Interviewer: The target is a Fic/DOC family protein from Lachnospiraceae.

Target sequence: MPYQTFGGADLFPNIYDKAVRYLFGFATNQVFRDGNKRTAAITMLVFLHFNDIELDISSSELAQVTLDVANKKLTEEQVKQFLIKHTI

Starting minibinder: SLREAVDFLKEVVRKHGRSSLILEMLDLTFEPFEESSVEEKVVDVLEEFKKEYKEAGGDAQKVSDKFLDKFAKVAKEYYDEEEEKRKRRKASQ

Backbone model:
Amino acid sequence: MPYQTFGGADLFPNIYDKAVRYLFGFATNQVFRDGNKRTAAITMLVFLHFNDIELDISSSELAQVTLDVANKKLTEEQVKQFLIKHTI
Amino acid sequence: SLREAVDFLKEVVRKHGRSSLILEMLDLTFEPFEESSVEEKVVDVLEEFKKEYKEAGGDAQKVSDKFLDKFAKVAKEYYDEEEEKRKRRKASQ
């Protein structure tokens, strides 16, 4: 696997940690609206994509994960492992 | 226009790998591009991204954090306003 960061930091753990924070930071906002869930999902996806990480999931699977985050059914670590598991 | 600004983001997304899910999500957020009071805010954020992306030599990673924080906020406002408009139109029928 080619490493994109040489000279100090393991880019791989930081990428998924950041992605998870985008999802949790917007999805768990106290304002319960579809806009919060949708923008959290889009933001996380675009972040991963711009960092060359592609997911093999459907929009339905992403919507369910996002809903579960908003309902506090998933932890940050659980979402991180989900993203890693579905990375192509 | 808003459509042109969003089209630029979609083109950048296409350059960075598999994109069908992200493109679907963007369409669900912005189509059919109705006139909106927050339209100018969305365009401003996307044009700032376009400028910074080009200045970074097409390196989306260098500009992604700054862009995404701003984009998430304006996209939420756009989507929420469009949903409120739809509710008001139905209520007045």
């Amino acid at each position: 696997m080619p490493y994109q960061t040489f000279g100090g930091a393991d880019l791989f753990p930081n990428i998924y940690d950041k992605a998870v924070r985008y999802l949790f930071g917007f999805a768990t906002n106290q304002v319960f609206r579809d806009g919060n869930k949708r923008t959290a999902a889009i933001t996380m996806l675009v972040f991963l994509h711009f960092n060359d990480i592609e997911l093999d999931i459907s929009s339905s699977e992403l919507a369910q994960v996002t809903l579960d985050v908003a309902n506090k059914k998933l932890t940050e670590e659980q979402v991180k492992q989900f993203l890693i598991k579905h990375t192509i | 226009s808003l459509r042109e600004a969003v089209d630029f983001l979609k083109e950048v997304v296409r350059k960075h790998g598999r994109s069908s899910l992200i493109l679907e999500m963007l369409d669900l957020t912005f189509e059919p591009f109705e006139e909106s009071s927050v339209e100018e805010k969305v365009v401003d954020v996307l044009e700032e991204f376009k400028k910074e992306y080009k200045e970074a030599g097409g390196d989306a990673q260098k500009v992604s954090d700054k862009f995404l924080d701003k984009f998430a906020k304006v996209a939420k406002e756009y989507y929420d306003e469009e949903e409120e408009k739809r509710k008001r139109r139905k209520a007045s029928q």

Designer: Every structure and outcome here is a computational prediction, judged at the binding interface rather than measured.

Interviewer: The first mutant has V13Q and Q61A. The binder's Val13 rests on target His49 and hydrogen-bonds to it through the backbone. Its Gln61 touches target Asn51 and hydrogen-bonds to Asp52 and the Phe50 backbone. What happens?

Designer: It ranks far lower, and the starting design remains the baseline. No reliable binding arrangement emerges. Making position 13 polar or removing the hydrogen bonds of Gln61 could each be responsible.

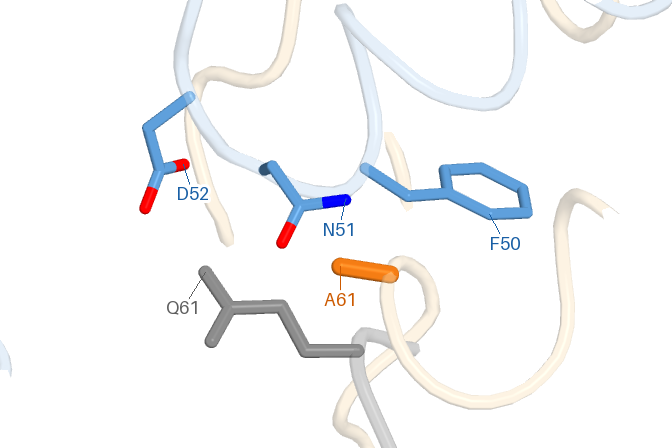
Q61A near target Phe50, Asn51 and Asp52, with the mutant overlaid on the earlier pose, the old side chain gray, the new one orange and target residues blue. Dashes in these pictures mark polar contacts in a single prediction; the text counts only contacts that most of the models share.

Interviewer: What about R18Q with Q61K? Gln61 has those same partners, while the binder's loop residue Arg18 lies against target Glu54 and makes backbone hydrogen bonds to it and His49.

Designer: This is a far better predicted binder and becomes the baseline. Gln18 has no consistent partner, and Lys61 touches target Asn51. Some hydrogen bonds disappear, but binder Leu9 and Val13 now reach target Phe50, and binder Ile22 reaches target Ile42. Closer hydrophobic packing may explain the gain, as may a positive charge near target Asp52. Neither substitution can be credited alone.

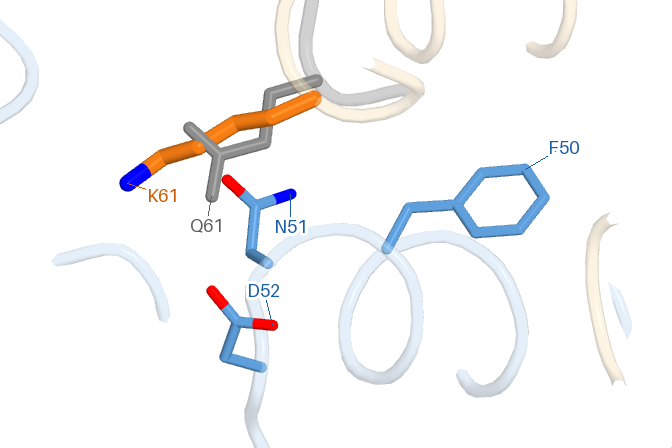
Q61K beside target Phe50, Asn51 and Asp52.

Interviewer: Next is V13Q with A60Y. Val13 now touches target His49 and Phe50, and Ala60, in binder helix 4, also meets Phe50.

Designer: The mutant ranks far worse, with no dependable pose. V13Q is common to both such results, suggesting that this spot prefers a nonpolar side chain, though tyrosine could also overfill the space at 60.

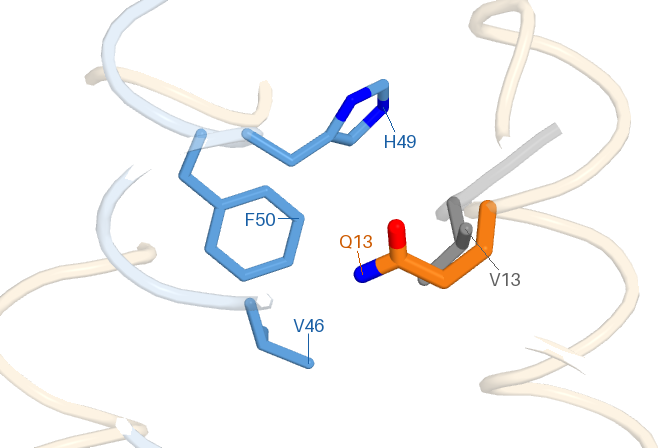
V13Q with target Val46, His49 and Phe50.

Interviewer: And L21A with F49Y? Leu21, in binder helix 2, contacts target Leu45 and Ser59. Phe49, in helix 3, contacts target Phe50.

Designer: It is a much poorer predicted binder and cannot be placed reliably on the target. Alanine removes hydrophobic surface, while tyrosine brings a hydroxyl into largely nonpolar surroundings. Either might be costly.

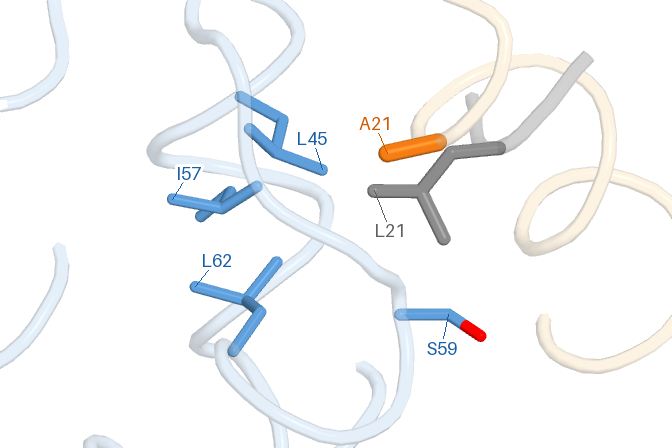
L21A with target Leu45, Ile57, Ser59 and Leu62.

Interviewer: How do L28I and A60L fare? The binder's Leu28 lies against target Arg38, and Ala60 against target Phe50.

Designer: They rank far lower. Both new residues keep those partners, and binder Phe67 gains contact with target Phe50, but binder Leu9, Val12 and Val13 all lose it. The larger residue at 60 may push helix 1 away from the ring.

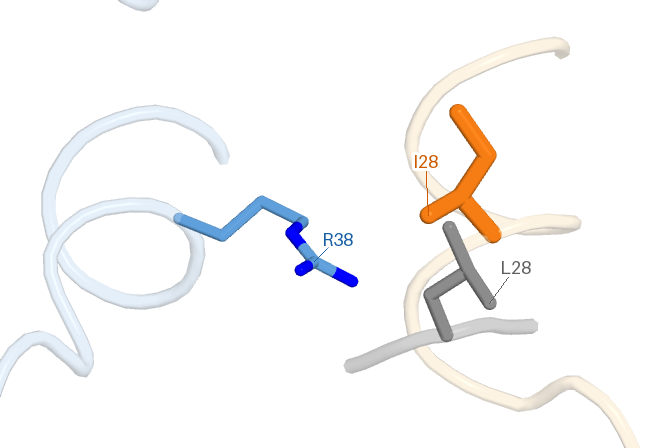
L28I beside target Arg38.

Interviewer: Take D65F and A72I, both in helix 4. Asp65 forms a salt bridge with target Lys18, and Ala72 touches target Phe26.

Designer: The ranking is about the same, so the baseline stays. Phe65 lies against target Lys18 and Phe47, while Ile72 reaches target Tyr22, Phe26 and Thr43. The added packing may simply offset the lost salt bridge.

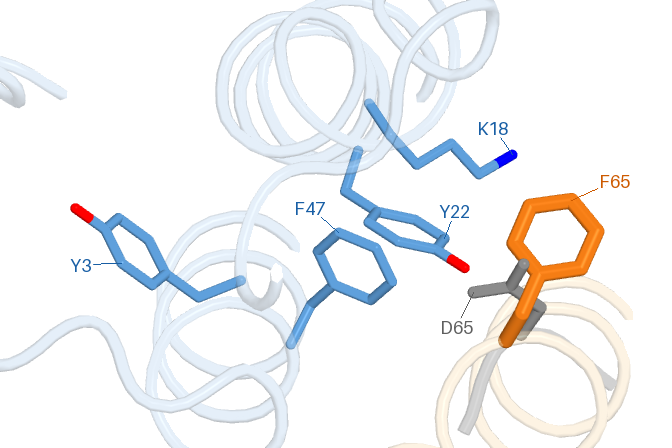
D65F with target Tyr3, Lys18, Tyr22 and Phe47.

Interviewer: Then T29V and D80K. The binder's Thr29 contacts target Ile42, and its Asp80 only grazes target Asn29.

Designer: That mutant ranks higher, and both substitutions enter the baseline. Val29 touches target Arg38, Thr39 and Ile42, whereas Lys80 merely brushes target Gln30. Binder Ser64 gains a hydrogen bond to target Asn51, and binder Lys76 settles against target Gly25 and Phe26. Trading threonine's hydroxyl for a methyl plausibly suits Ile42, although the lysine may contribute too.

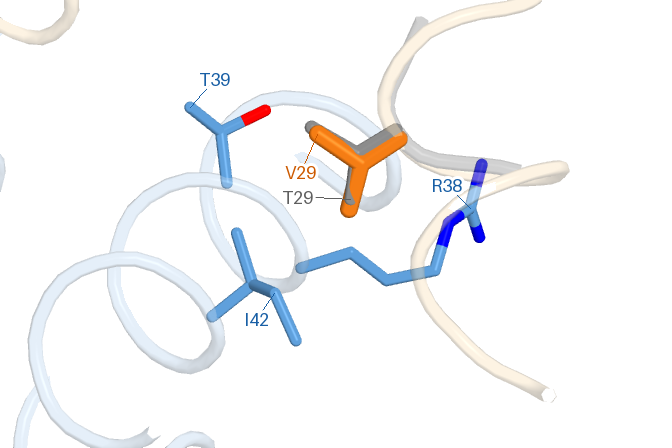
T29V with target Arg38, Thr39 and Ile42.

Interviewer: What do F49K and E83Y do? The binder's Phe49 touches target Phe50, and its Glu83 forms a salt bridge with target Arg33.

Designer: The design ranks far worse and has no trustworthy pose. A charge at 49 probably disrupts the hydrophobic cluster around Phe50, but the removed salt bridge could also matter.

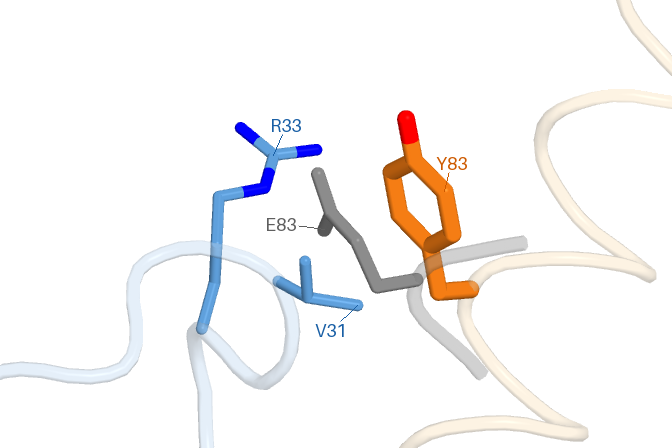
E83Y near target Val31 and Arg33.

Interviewer: Consider H16T with K76W. The binder's loop residue His16 touches target His49. Its Lys76 lies on target Gly25 and Phe26, with a backbone hydrogen bond to Gln30.

Designer: They make a far poorer predicted binder. Thr16 keeps His49 and adds a hydrogen bond to it, but Trp76 shifts to target Asn29 and Val31. Binder Ser64 and Tyr79 lose hydrogen bonds, and binder Ile22 leaves target Val46. The bulky ring may unseat helix 4.

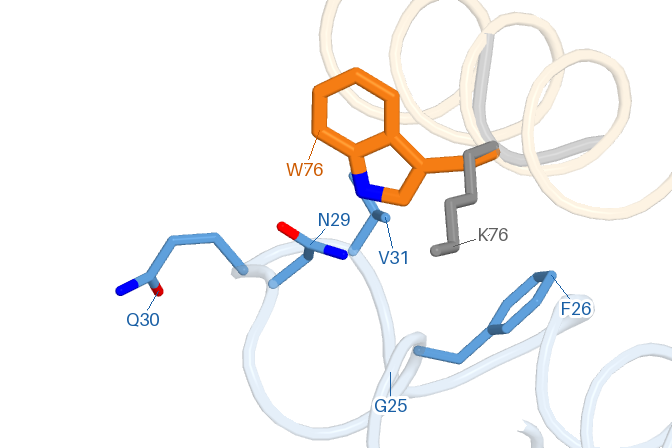
K76W with target Gly25, Phe26, Asn29, Gln30 and Val31.

Interviewer: What about S19A and L68M? The binder's Ser19 skims target His49, and its Leu68 sits against target Tyr22, Val46 and Phe47.

Designer: The ranking hardly moves, and neither is kept. Ala19 remains peripheral, while Met68 holds leucine's partners and adds target Thr43. A flexible hydrophobic residue of similar size seems to serve about as well.

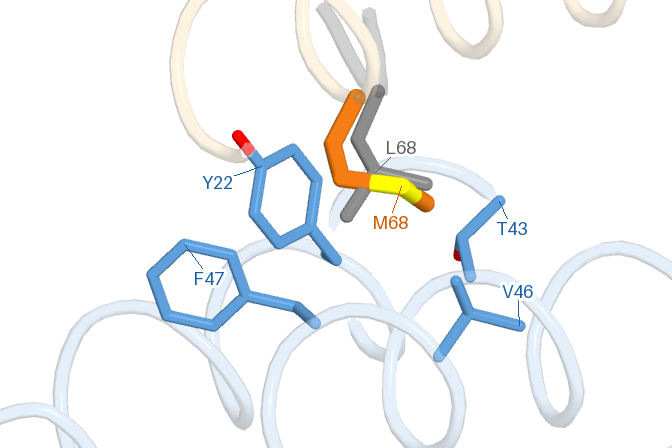
L68M with target Tyr22, Thr43, Val46 and Phe47.

Interviewer: Now I22Y and R86E. The binder's Ile22 nestles among target Ile42, Leu45, Val46 and His49. Its Arg86 touches target Arg33, positive against positive.

Designer: This one ranks much lower. Tyr22 keeps only Leu45 and His49, binder Leu21 loses Leu45, and Glu86 finds no lasting partner. The ring probably fits this aliphatic patch badly, outweighing any relief from charge repulsion.

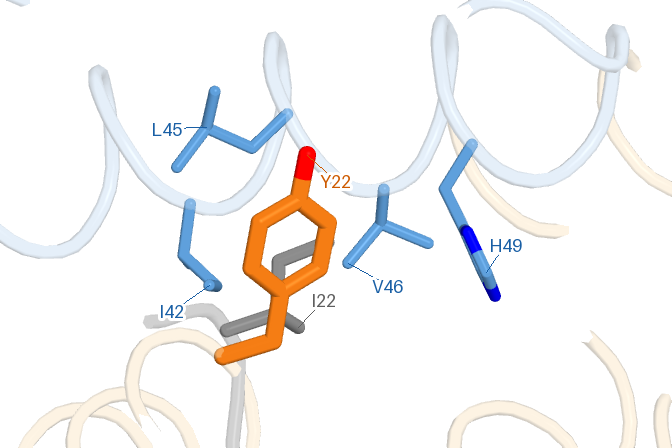
I22Y with target Ile42, Leu45, Val46 and His49.

Interviewer: And G17Y with Y79W? Gly17, in the binder's loop, is at the fringe of target His49 and Glu54. Binder Tyr79 touches target Gly35 and Asn36 and hydrogen-bonds to the Gly35 backbone.

Designer: It ranks worse. Tyr17 rests on His49 and Glu54, and Trp79 keeps its packing but hydrogen-bonds to target Thr39 instead. Binder Ile22 loses target Val46. The loop may need glycine's flexibility, though the contacts give no clear explanation.

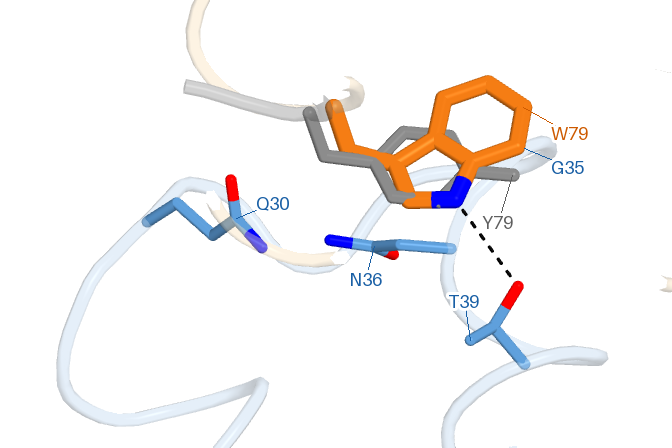
Y79W with target Gln30, Gly35, Asn36 and Thr39.

Interviewer: Next, V12Y joins A72I. The binder's Val12 contacts target Phe50, and its Ala72 contacts target Phe26.

Designer: The result is a poorer predicted binder. Ile72 again reaches target Tyr22, Phe26 and Thr43. Tyr12 touches target His49 and Phe50, but binder Val13 loses Phe50 and its backbone bond to His49. Since A72I was tolerated in another pairing, crowding by tyrosine is the likelier cause.

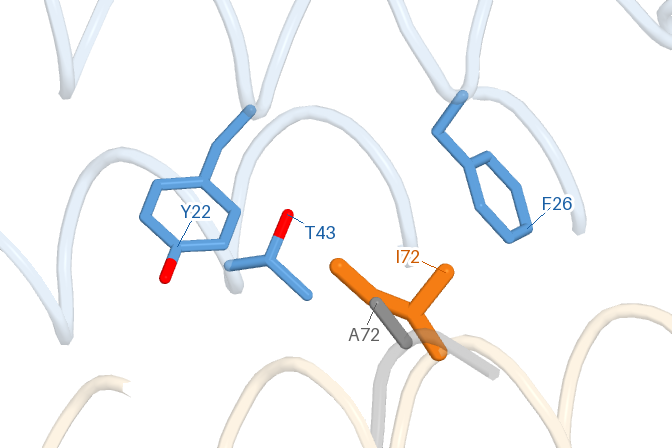
A72I with target Tyr22, Phe26 and Thr43.

Interviewer: How about E83Y with R86L? Both binder residues face target Arg33, Glu83 through a salt bridge and Arg86 as a like charge.

Designer: It ranks about level, leaving the baseline unchanged. Tyr83 rests on target Val31, and Leu86 makes no consistent contact. Losing an attraction and a repulsion together may balance out. This also points to F49K as the main problem in the earlier E83Y mutant.

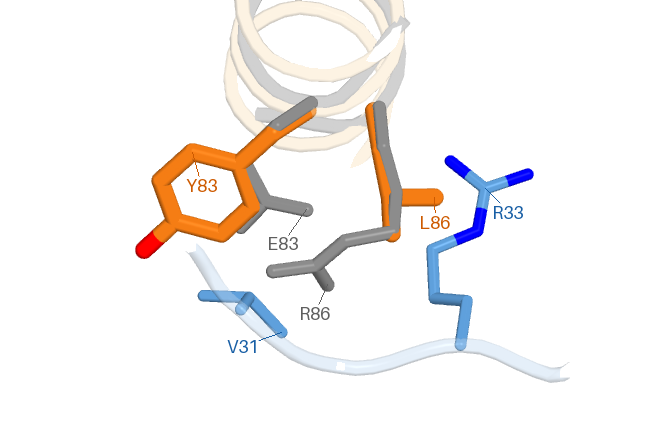
E83Y and R86L near target Val31 and Arg33.

Interviewer: What follows from K76P and R86N? The binder's Lys76 engages target Gly25, Phe26 and Gln30, and its Arg86 is beside target Arg33.

Designer: The mutant ranks lower. Pro76 retains only Phe26, Asn86 has no stable partner, and binder Ser64 loses its bond to target Asn51. Proline lacks the backbone NH that a helix needs, so it may distort helix 4.

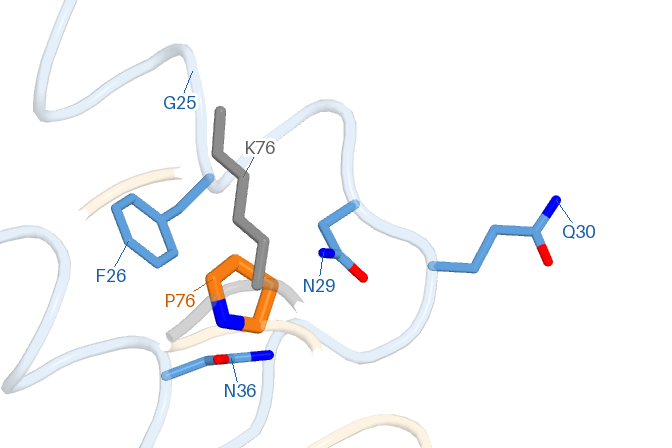
K76P with target Gly25, Phe26, Asn29, Gln30 and Asn36.

Interviewer: Take Q18I and F49I. In the current baseline, binder Gln18 touches target Glu54 and makes a backbone hydrogen bond to it. Binder Phe49 touches target Phe50.

Designer: Together they rank far worse. Ile18 only brushes target His49 and Glu54, and Ile49 no longer holds Phe50. Binder His16 gains backbone partners in target His49 and Phe50, but binder Leu9 loses Phe50. Isoleucine may be too short at 49, and its branching may disturb the loop at 18.

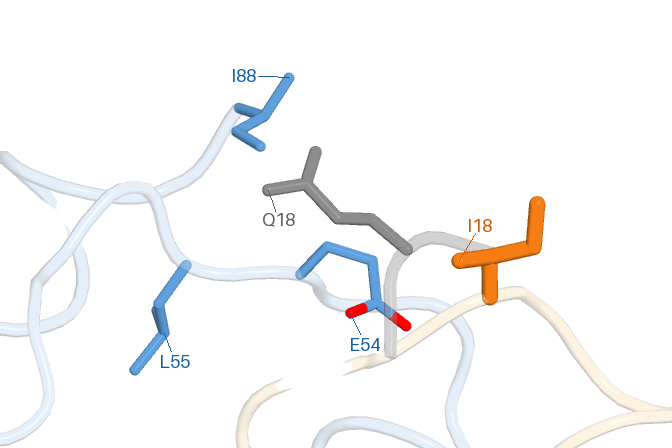
Q18I with target Glu54, Leu55 and Ile88.

Interviewer: And V12L with F67R? Both binder residues rest against target Phe50.

Designer: This is a much poorer predicted binder. Leu12 scarcely reaches Phe50, and Arg67 and binder Leu9 lose hold of it. New contacts, including binder His16 on that ring, do not compensate. A charge in this hydrophobic cluster is the likely culprit, though leucine may also fit badly.

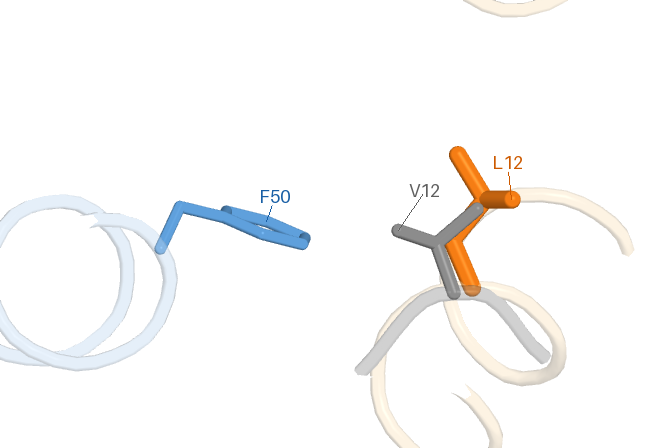
V12L beside target Phe50.

Interviewer: Which design is best overall?

Designer: The one carrying R18Q, T29V, Q61K and D80K. It ranks far higher than the start, and its interface is predicted with confidence.

Its sequence is: SLREAVDFLKEVVRKHGQSSLILEMLDLVFEPFEESSVEEKVVDVLEEFKKEYKEAGGDAKKVSDKFLDKFAKVAKEYYKEEEEKRKRRKASQ

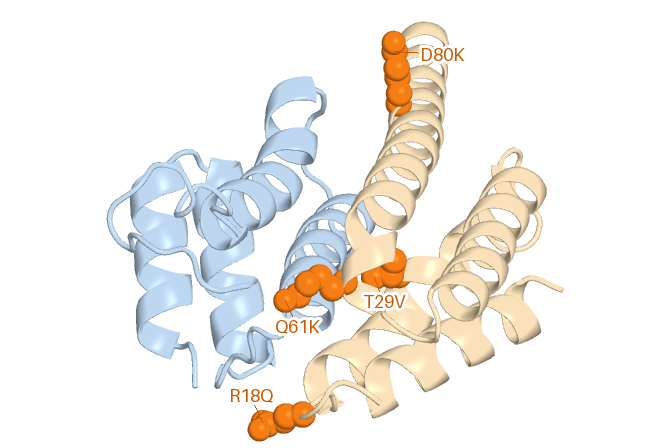
The whole final complex, with the target pale blue, the binder pale orange and side chains that differ from the start as orange spheres.

Interviewer: What does this target want from a binder?

Designer: The predictions favor a snug, mostly nonpolar cradle for target Phe50, built from binder Leu9, Val12, Val13, Phe49, Ala60, Ser64 and Phe67. Position 49 appears to need phenylalanine, 60 a small residue, and 12 and 13 compact hydrophobic ones. Aliphatic side chains at binder 21, 22 and 29 suit the stretch around target Ile42, Leu45 and Val46, while leucine or methionine at 68 suits target Tyr22 and Phe47.

Polar contacts line the edges. In the best design, binder Lys61 pairs with target Asp52, Ser64 with target Asn51, and Tyr79 with the target's Gly35 backbone, while Lys76 lies on target Gly25 and Phe26. Binder positions 19, 65, 72, 83 and 86 look more forgiving.

Because the substitutions come in pairs, these preferences are inferences. The predictions argue against charge or extra bulk around target Phe50, a ring at binder 22, and tryptophan or proline at binder 76. New contacts seem to be of little use when they displace the existing packing.